The target is the flagellar hook-basal body complex protein FliE from Sulfurihydrogenibium.

Target sequence: MKVEGLNTLPLKIDQETQINSQEKQSFADILKNFIQDVNNDLLTAKQVGQDLAVGKVENIQEAMYLIEKADISFKLLTEIRNKALEAYQEIMRMQV

Starting nanobody, numbered sequentially along the chain: EVQLVESGGGLVQAGGSLRLSCVASGITVSVSLMAWYRQPPGNERDWVATILMRHTGYADSVKGRFTVSRDNAKNTLYLQMNSLEPEDTATYYCWDFLRDIWGQGTLVTVSS

All structures and binding effects here come from predictions of the complex, and none has been measured.

What happens when the binder takes the mutation L98->Y in CDR3?

The design is disfavored by the calculation relative to the starting sequence, which remains the template, the best design so far. L98 lies against target E79, I80 and K83, and with tyrosine there the binder has no reliably predicted position. A rigid ring may fit this helical surface less well than a branched aliphatic chain.

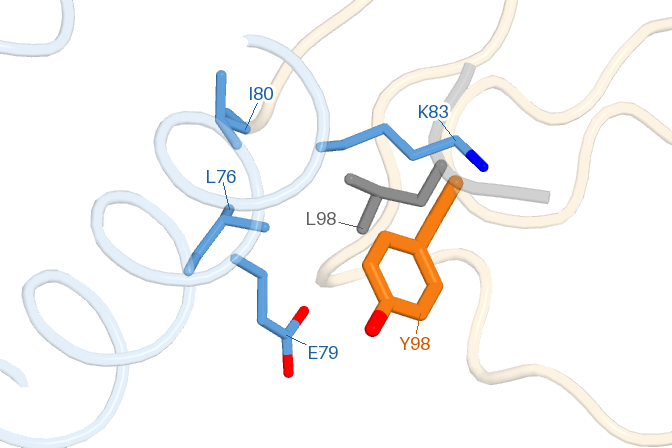
L98->Y beside target L76, E79, I80 and K83, with the old side chain in gray, the new one in orange and the target's residues in blue. In every panel, a dashed line is a polar contact in that particular model; the discussion ignores those that don't recur across predictions.

How does L98->E fare at the same position?

It is computed to be strongly unfavorable, and the binding pose is again uncertain. Glutamate could in principle pair with target K83, but it would also bring a negative charge near E79 and take away the hydrophobic cover on I80. Those costs probably dominate.

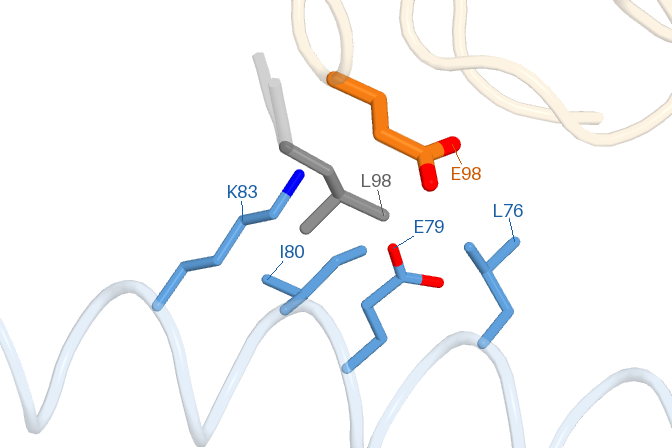
L98->E with target L76, E79, I80 and K83.

What does R54->K/H55->Y do in CDR2?

The calculation disfavors the pair. Binder Y55 keeps the histidine's packing on target I30, N33 and F34 and its hydrogen bond to D37, while adding packing on D37 and a hydrogen bond to the N33 backbone. However, the salt bridge from binder R54 to D37 is lost, as K54 only grazes that residue. Lysine keeps the charge but lacks arginine's reach and broad guanidinium group. This may explain the decline, although the two mutations cannot be separated here.

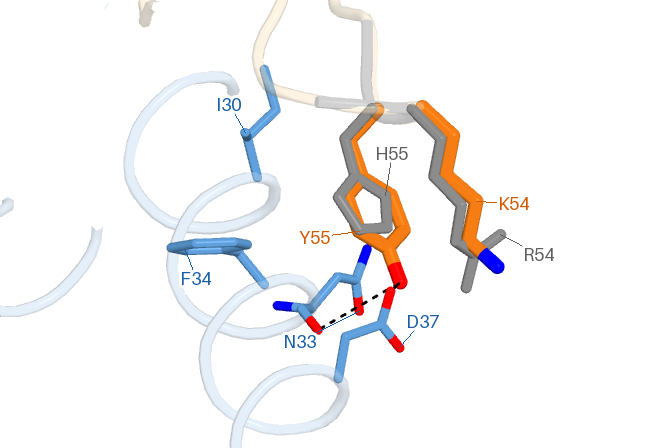
R54->K/H55->Y with target I30, N33, F34 and D37.

What comes of V31->K/L52->I, in CDR1 and CDR2?

This design is heavily disfavored by the calculation. In the template, binder V31 rests on target I72, and L52 sits among I30, F34, L76 and I80, a hydrophobic patch spanning two helical segments. The variant cannot be placed with confidence. Either a charge next to I72 or a differently branched side chain in that patch could be responsible.

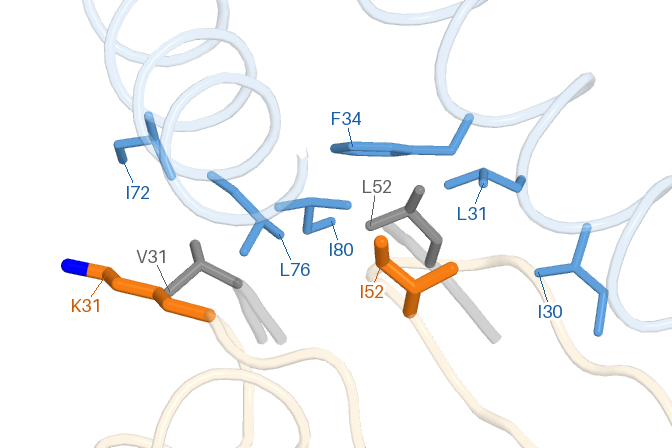
V31->K/L52->I with target I30, L31, F34, I72, L76 and I80.

What is the effect of G57->M in CDR2?

The mutation is computed to be very unfavorable. Binder G57 only brushes target S26 and I30, and the methionine version yields no dependable complex. There may be too little room for a side chain, or the loop may rely on a backbone shape that glycine adopts easily.

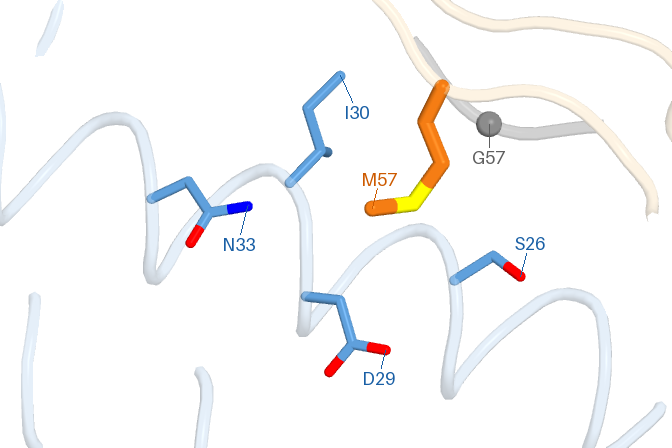
G57->M with target S26, D29, I30 and N33.

How does the calculation judge L52->M?

It strongly disfavors the design and leaves the pose unresolved. Methionine is hydrophobic like leucine, but longer, unbranched and more flexible. The patch formed by target I30, F34, L76 and I80 seems to need a particular shape as well as a nonpolar partner.

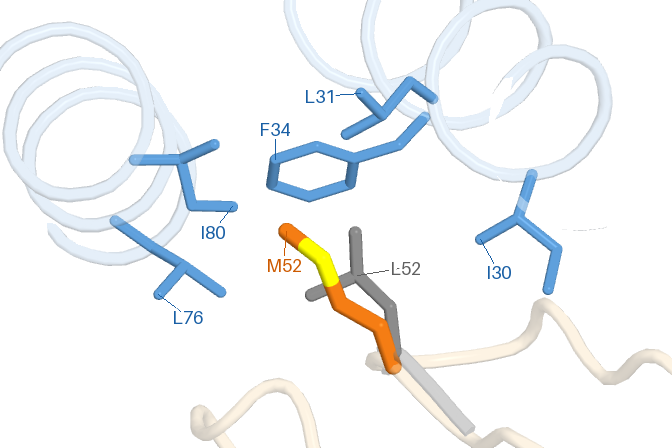
L52->M laid onto the earlier design's pose, with target I30, L31, F34, L76 and I80.

And H55->T/F97->L, in CDR2 and CDR3?

Together they are computed to be highly unfavorable, with no trustworthy pose. Binder H55 lies across target I30, N33 and F34 and hydrogen bonds to D37, while F97 covers I80 and K83. Both mutations replace a flat ring with a smaller side chain, which could leave gaps, and threonine may be too short to reach D37. The share of each is unknown.

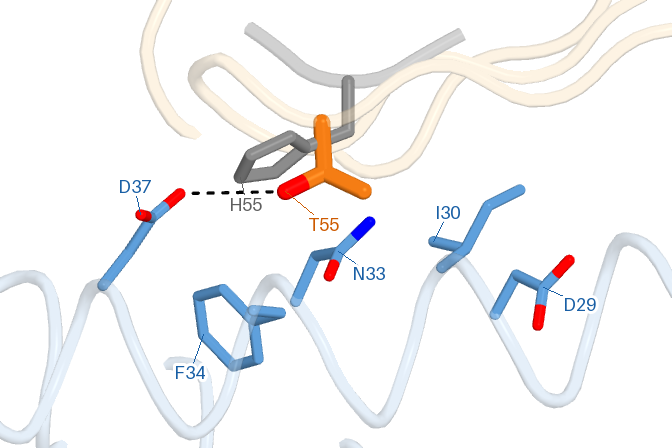
H55->T with target D29, I30, N33, F34 and D37.

What does H55->Y do on its own?

It is strongly disfavored by the calculation. The histidine's packing and its hydrogen bond to target D37 give way to an uncertain complex. The larger ring may be awkward here, yet it did settle against the target when accompanied by K54, and the contacts do not explain why it fares worse alone. That earlier decline therefore cannot be assigned simply to the lysine.

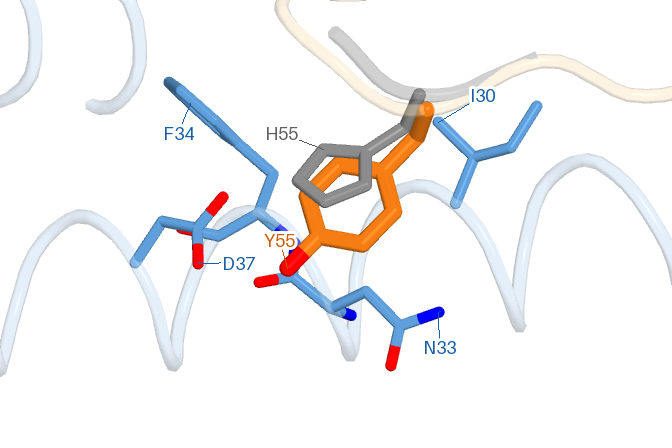
H55->Y laid onto the earlier design's pose, with target I30, N33, F34 and D37.

What happens with M53->R in CDR2?

The design is favored by the calculation and becomes the template. Binder M53 packs on target F34 and L76. Arginine gives up L76, stays against F34 and forms a hydrogen bond to S73. This looks like a good use of the rim of a hydrophobic patch, where a long side chain can lay its nonpolar stem on a ring and offer its polar tip to a hydroxyl. Elsewhere, binder F97 gains contact with target A84, and binder E44 comes near the like charge of target E16.

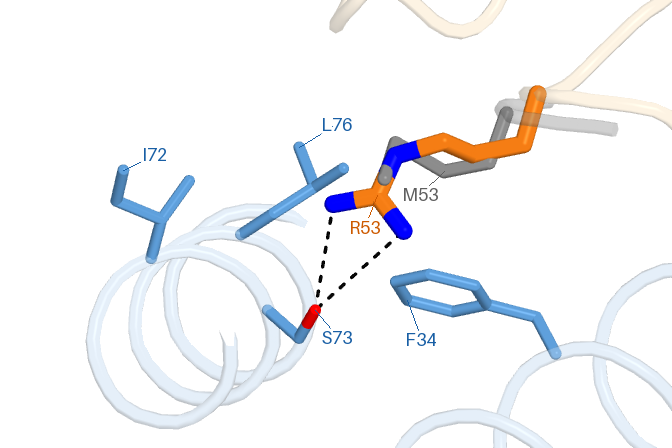
M53->R with target F34, I72, S73 and L76.

How does T50->E/Y58->T in CDR2 compare with this template?

It is computed to be far less favorable, and no reliable pose emerges. Binder T50 packs on target I30, whereas Y58 has only a glancing contact with S26. Putting a carboxylate against isoleucine is a plausible cost, but removing the tyrosine could also disturb the binder's own structure.

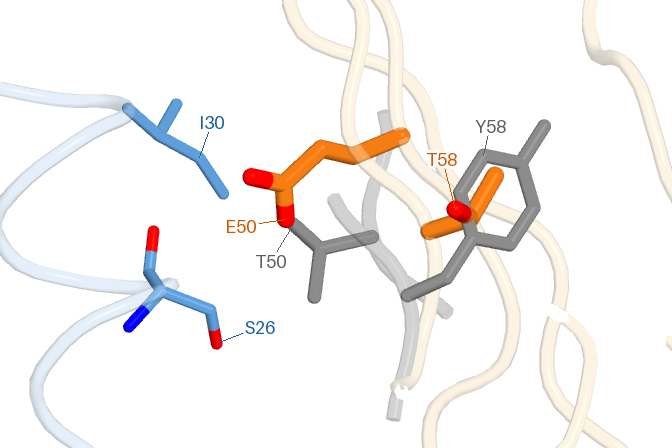
T50->E/Y58->T with target S26 and I30.

What does V31->R bring to CDR1?

It is computed to be favorable, so R31 joins R53 in the template. In the preceding complex, binder V31 has only a faint contact with target L76. Arginine packs on I72, presumably helped by its long stem, while binder L98 loses its contact with target K83. No salt bridge appears, so reach is a likelier explanation than charge pairing. A positive charge is evidently acceptable at this position.

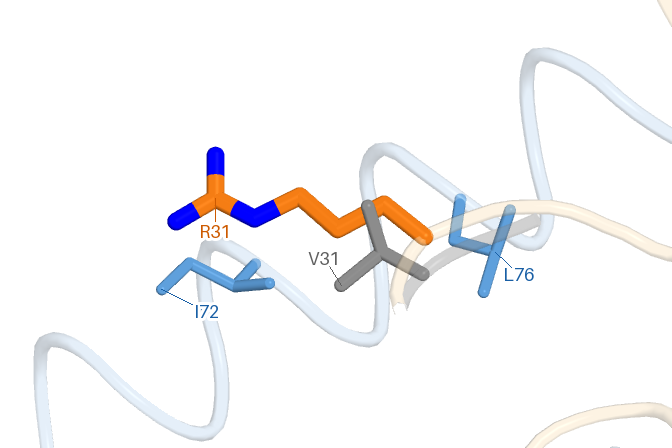
V31->R with target I72 and L76.

What about L52->Y/L98->E?

The calculation disfavors this design by a wide margin and finds no convincing pose. Binder L52 fits against target I30, F34, L76 and I80, and L98 now lies on E79 and I80. Tyrosine may crowd the hydrophobic patch, but L98->E was already very costly alone, so the pair says little about Y52 itself.

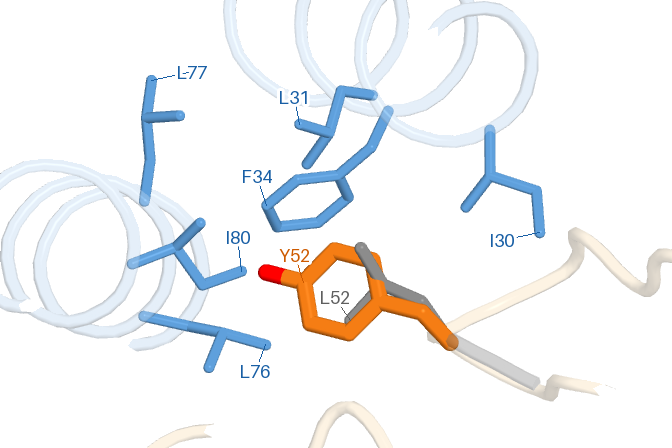
L52->Y laid onto the earlier design's pose, with target I30, L31, F34, L76, L77 and I80.

How does T50->I/R53->N turn out?

The pair is computed to be very unfavorable, leaving the binder's placement in doubt. Asparagine is probably too short to reproduce both R53's packing on target F34 and its hydrogen bond to S73. Isoleucine might suit target I30 chemically, but it is bulkier than T50 and lacks its hydroxyl. Neither mutation is isolated.

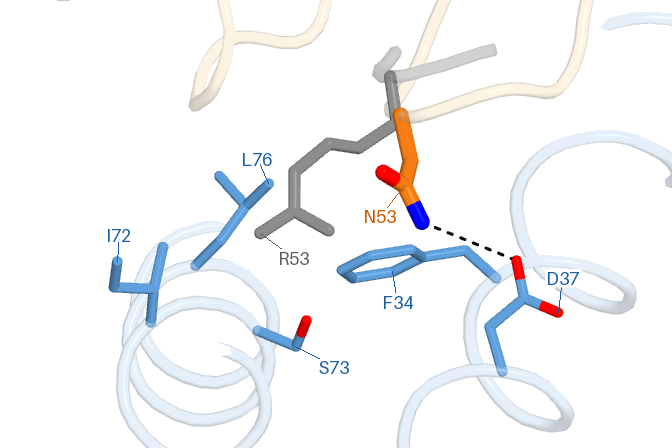
R53->N with target F34, D37, I72, S73 and L76.

What follows from R53->M/R54->K?

This design is disfavored by the calculation. Binder M53 returns to target F34 and L76 without the hydrogen bond to S73, and K54 again scarcely meets D37. Methionine was already the less favored residue at 53, so lysine's own cost is unclear. Still, the salt bridge is missing from both designs carrying K54, which suggests that arginine's geometry matters.

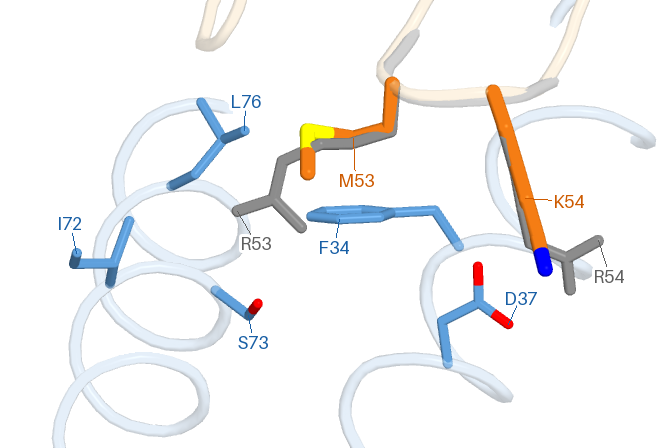
R53->M/R54->K with target F34, D37, I72, S73 and L76.

What is the result of L52->I alone?

The mutation is computed to be strongly unfavorable, and the complex becomes uncertain. Isoleucine has the same atoms as leucine but branches nearer the backbone, which may spoil the fit among target I30, F34, L76 and I80. As with methionine, hydrophobicity appears insufficient. This mutation could also account for the earlier V31->K/L52->I result without any harm from K31.

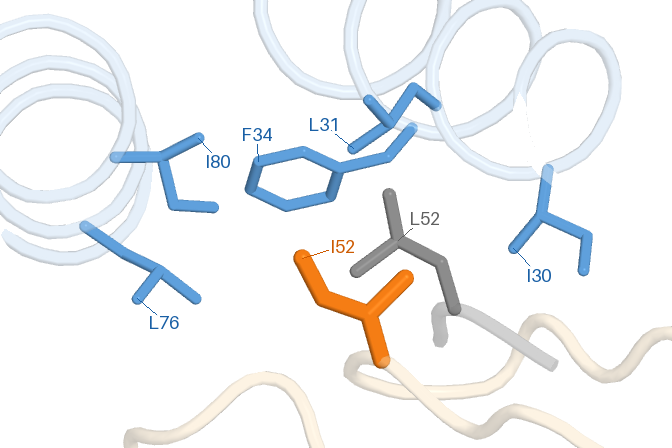
L52->I with target I30, L31, F34, L76 and I80.

Does D100->Y in CDR3 make a difference?

It is computed to be about neutral, and the template keeps D100. The binder's aspartate hardly reaches target K83, while tyrosine packs against it. The added contact may be too peripheral to matter, or may be offset by losing a negative charge near the lysine.

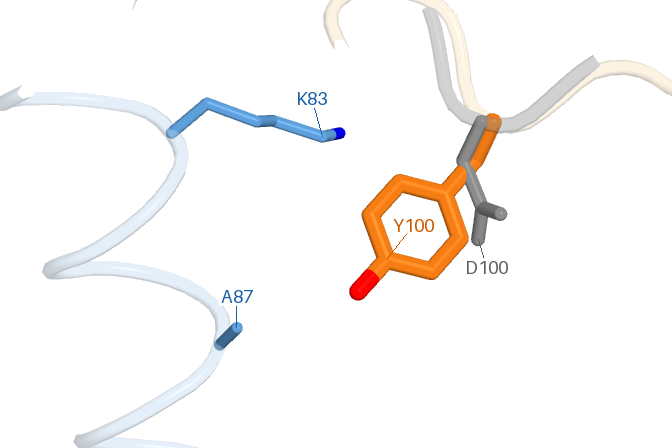
D100->Y with target K83 and A87.

What happens with A59->L/F97->Y, in CDR2 and CDR3?

The calculation favors the pair, and both mutations enter the template. Binder A59 only skims target Q22, whereas L59 reaches the hydrophobic I19, which binder D46 now contacts too. Y97 keeps the phenylalanine's packing on target I80 and K83, adds F27 and hydrogen bonds to the backbone of A84. A longer nonpolar side chain and a ring with an added hydroxyl are both plausible gains, though neither is tested alone.

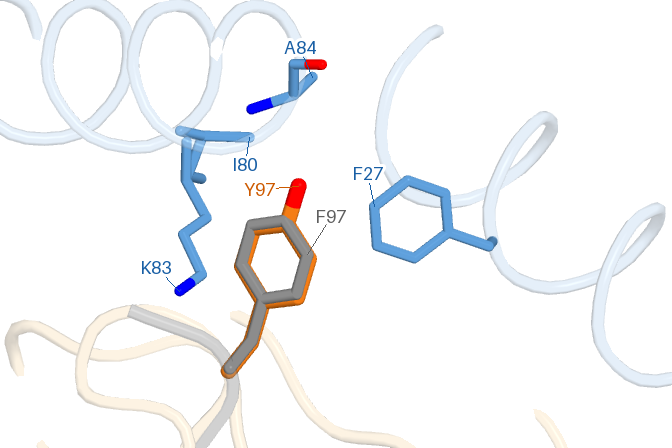
F97->Y with target F27, I80, K83 and A84.

The best design overall carries V31->R/M53->R/A59->L/F97->Y. It is strongly favored over the starting nanobody by the calculation, and its interface is predicted with confidence.

Final sequence: EVQLVESGGGLVQAGGSLRLSCVASGITVSRSLMAWYRQPPGNERDWVATILRRHTGYLDSVKGRFTVSRDNAKNTLYLQMNSLEPEDTATYYCWDYLRDIWGQGTLVTVSS

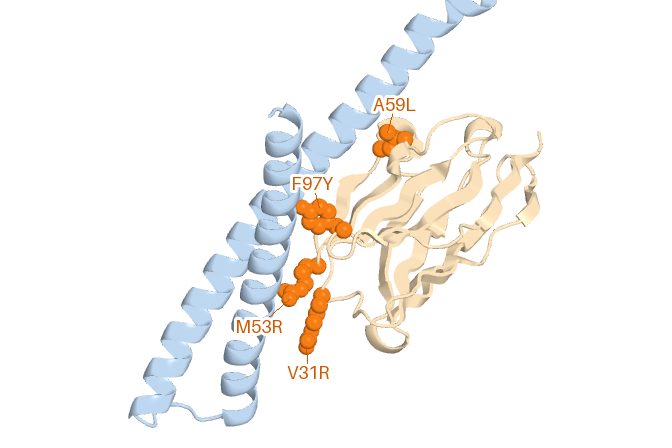
The final complex, with the target in pale blue, the binder in pale orange and the side chains that differ from the start as orange spheres.

So what does this target want from a binder?

The predictions favor close-fitting side chains on the hydrophobic face formed by target F27, I30, F34, L76 and I80. Leucine at binder 52 serves this face best among the residues tried, supported by L33 on F27, T50 on I30, L98 on E79 and I80, and an aromatic ring at 97, tyrosine in the best design.

Around that face, they favor long or polar side chains: binder R31 on target I72, R53 on F34 and S73, and R54 and H55 engaging D37. Binder L59 extends the packing to target I19. Framework residues Y37, W47 and D60 contact the target's Q22, E23 and S26 stretch, but their importance is untested.

The predictions argue against reshaping binder L52, even conservatively, against tyrosine or glutamate at 98, and against methionine at 57 or tyrosine at 55. Designs that shorten R53 or R54 are also disfavored, though only paired mutations support this for 54. Extra contact alone, as with Y100, need not improve predicted binding.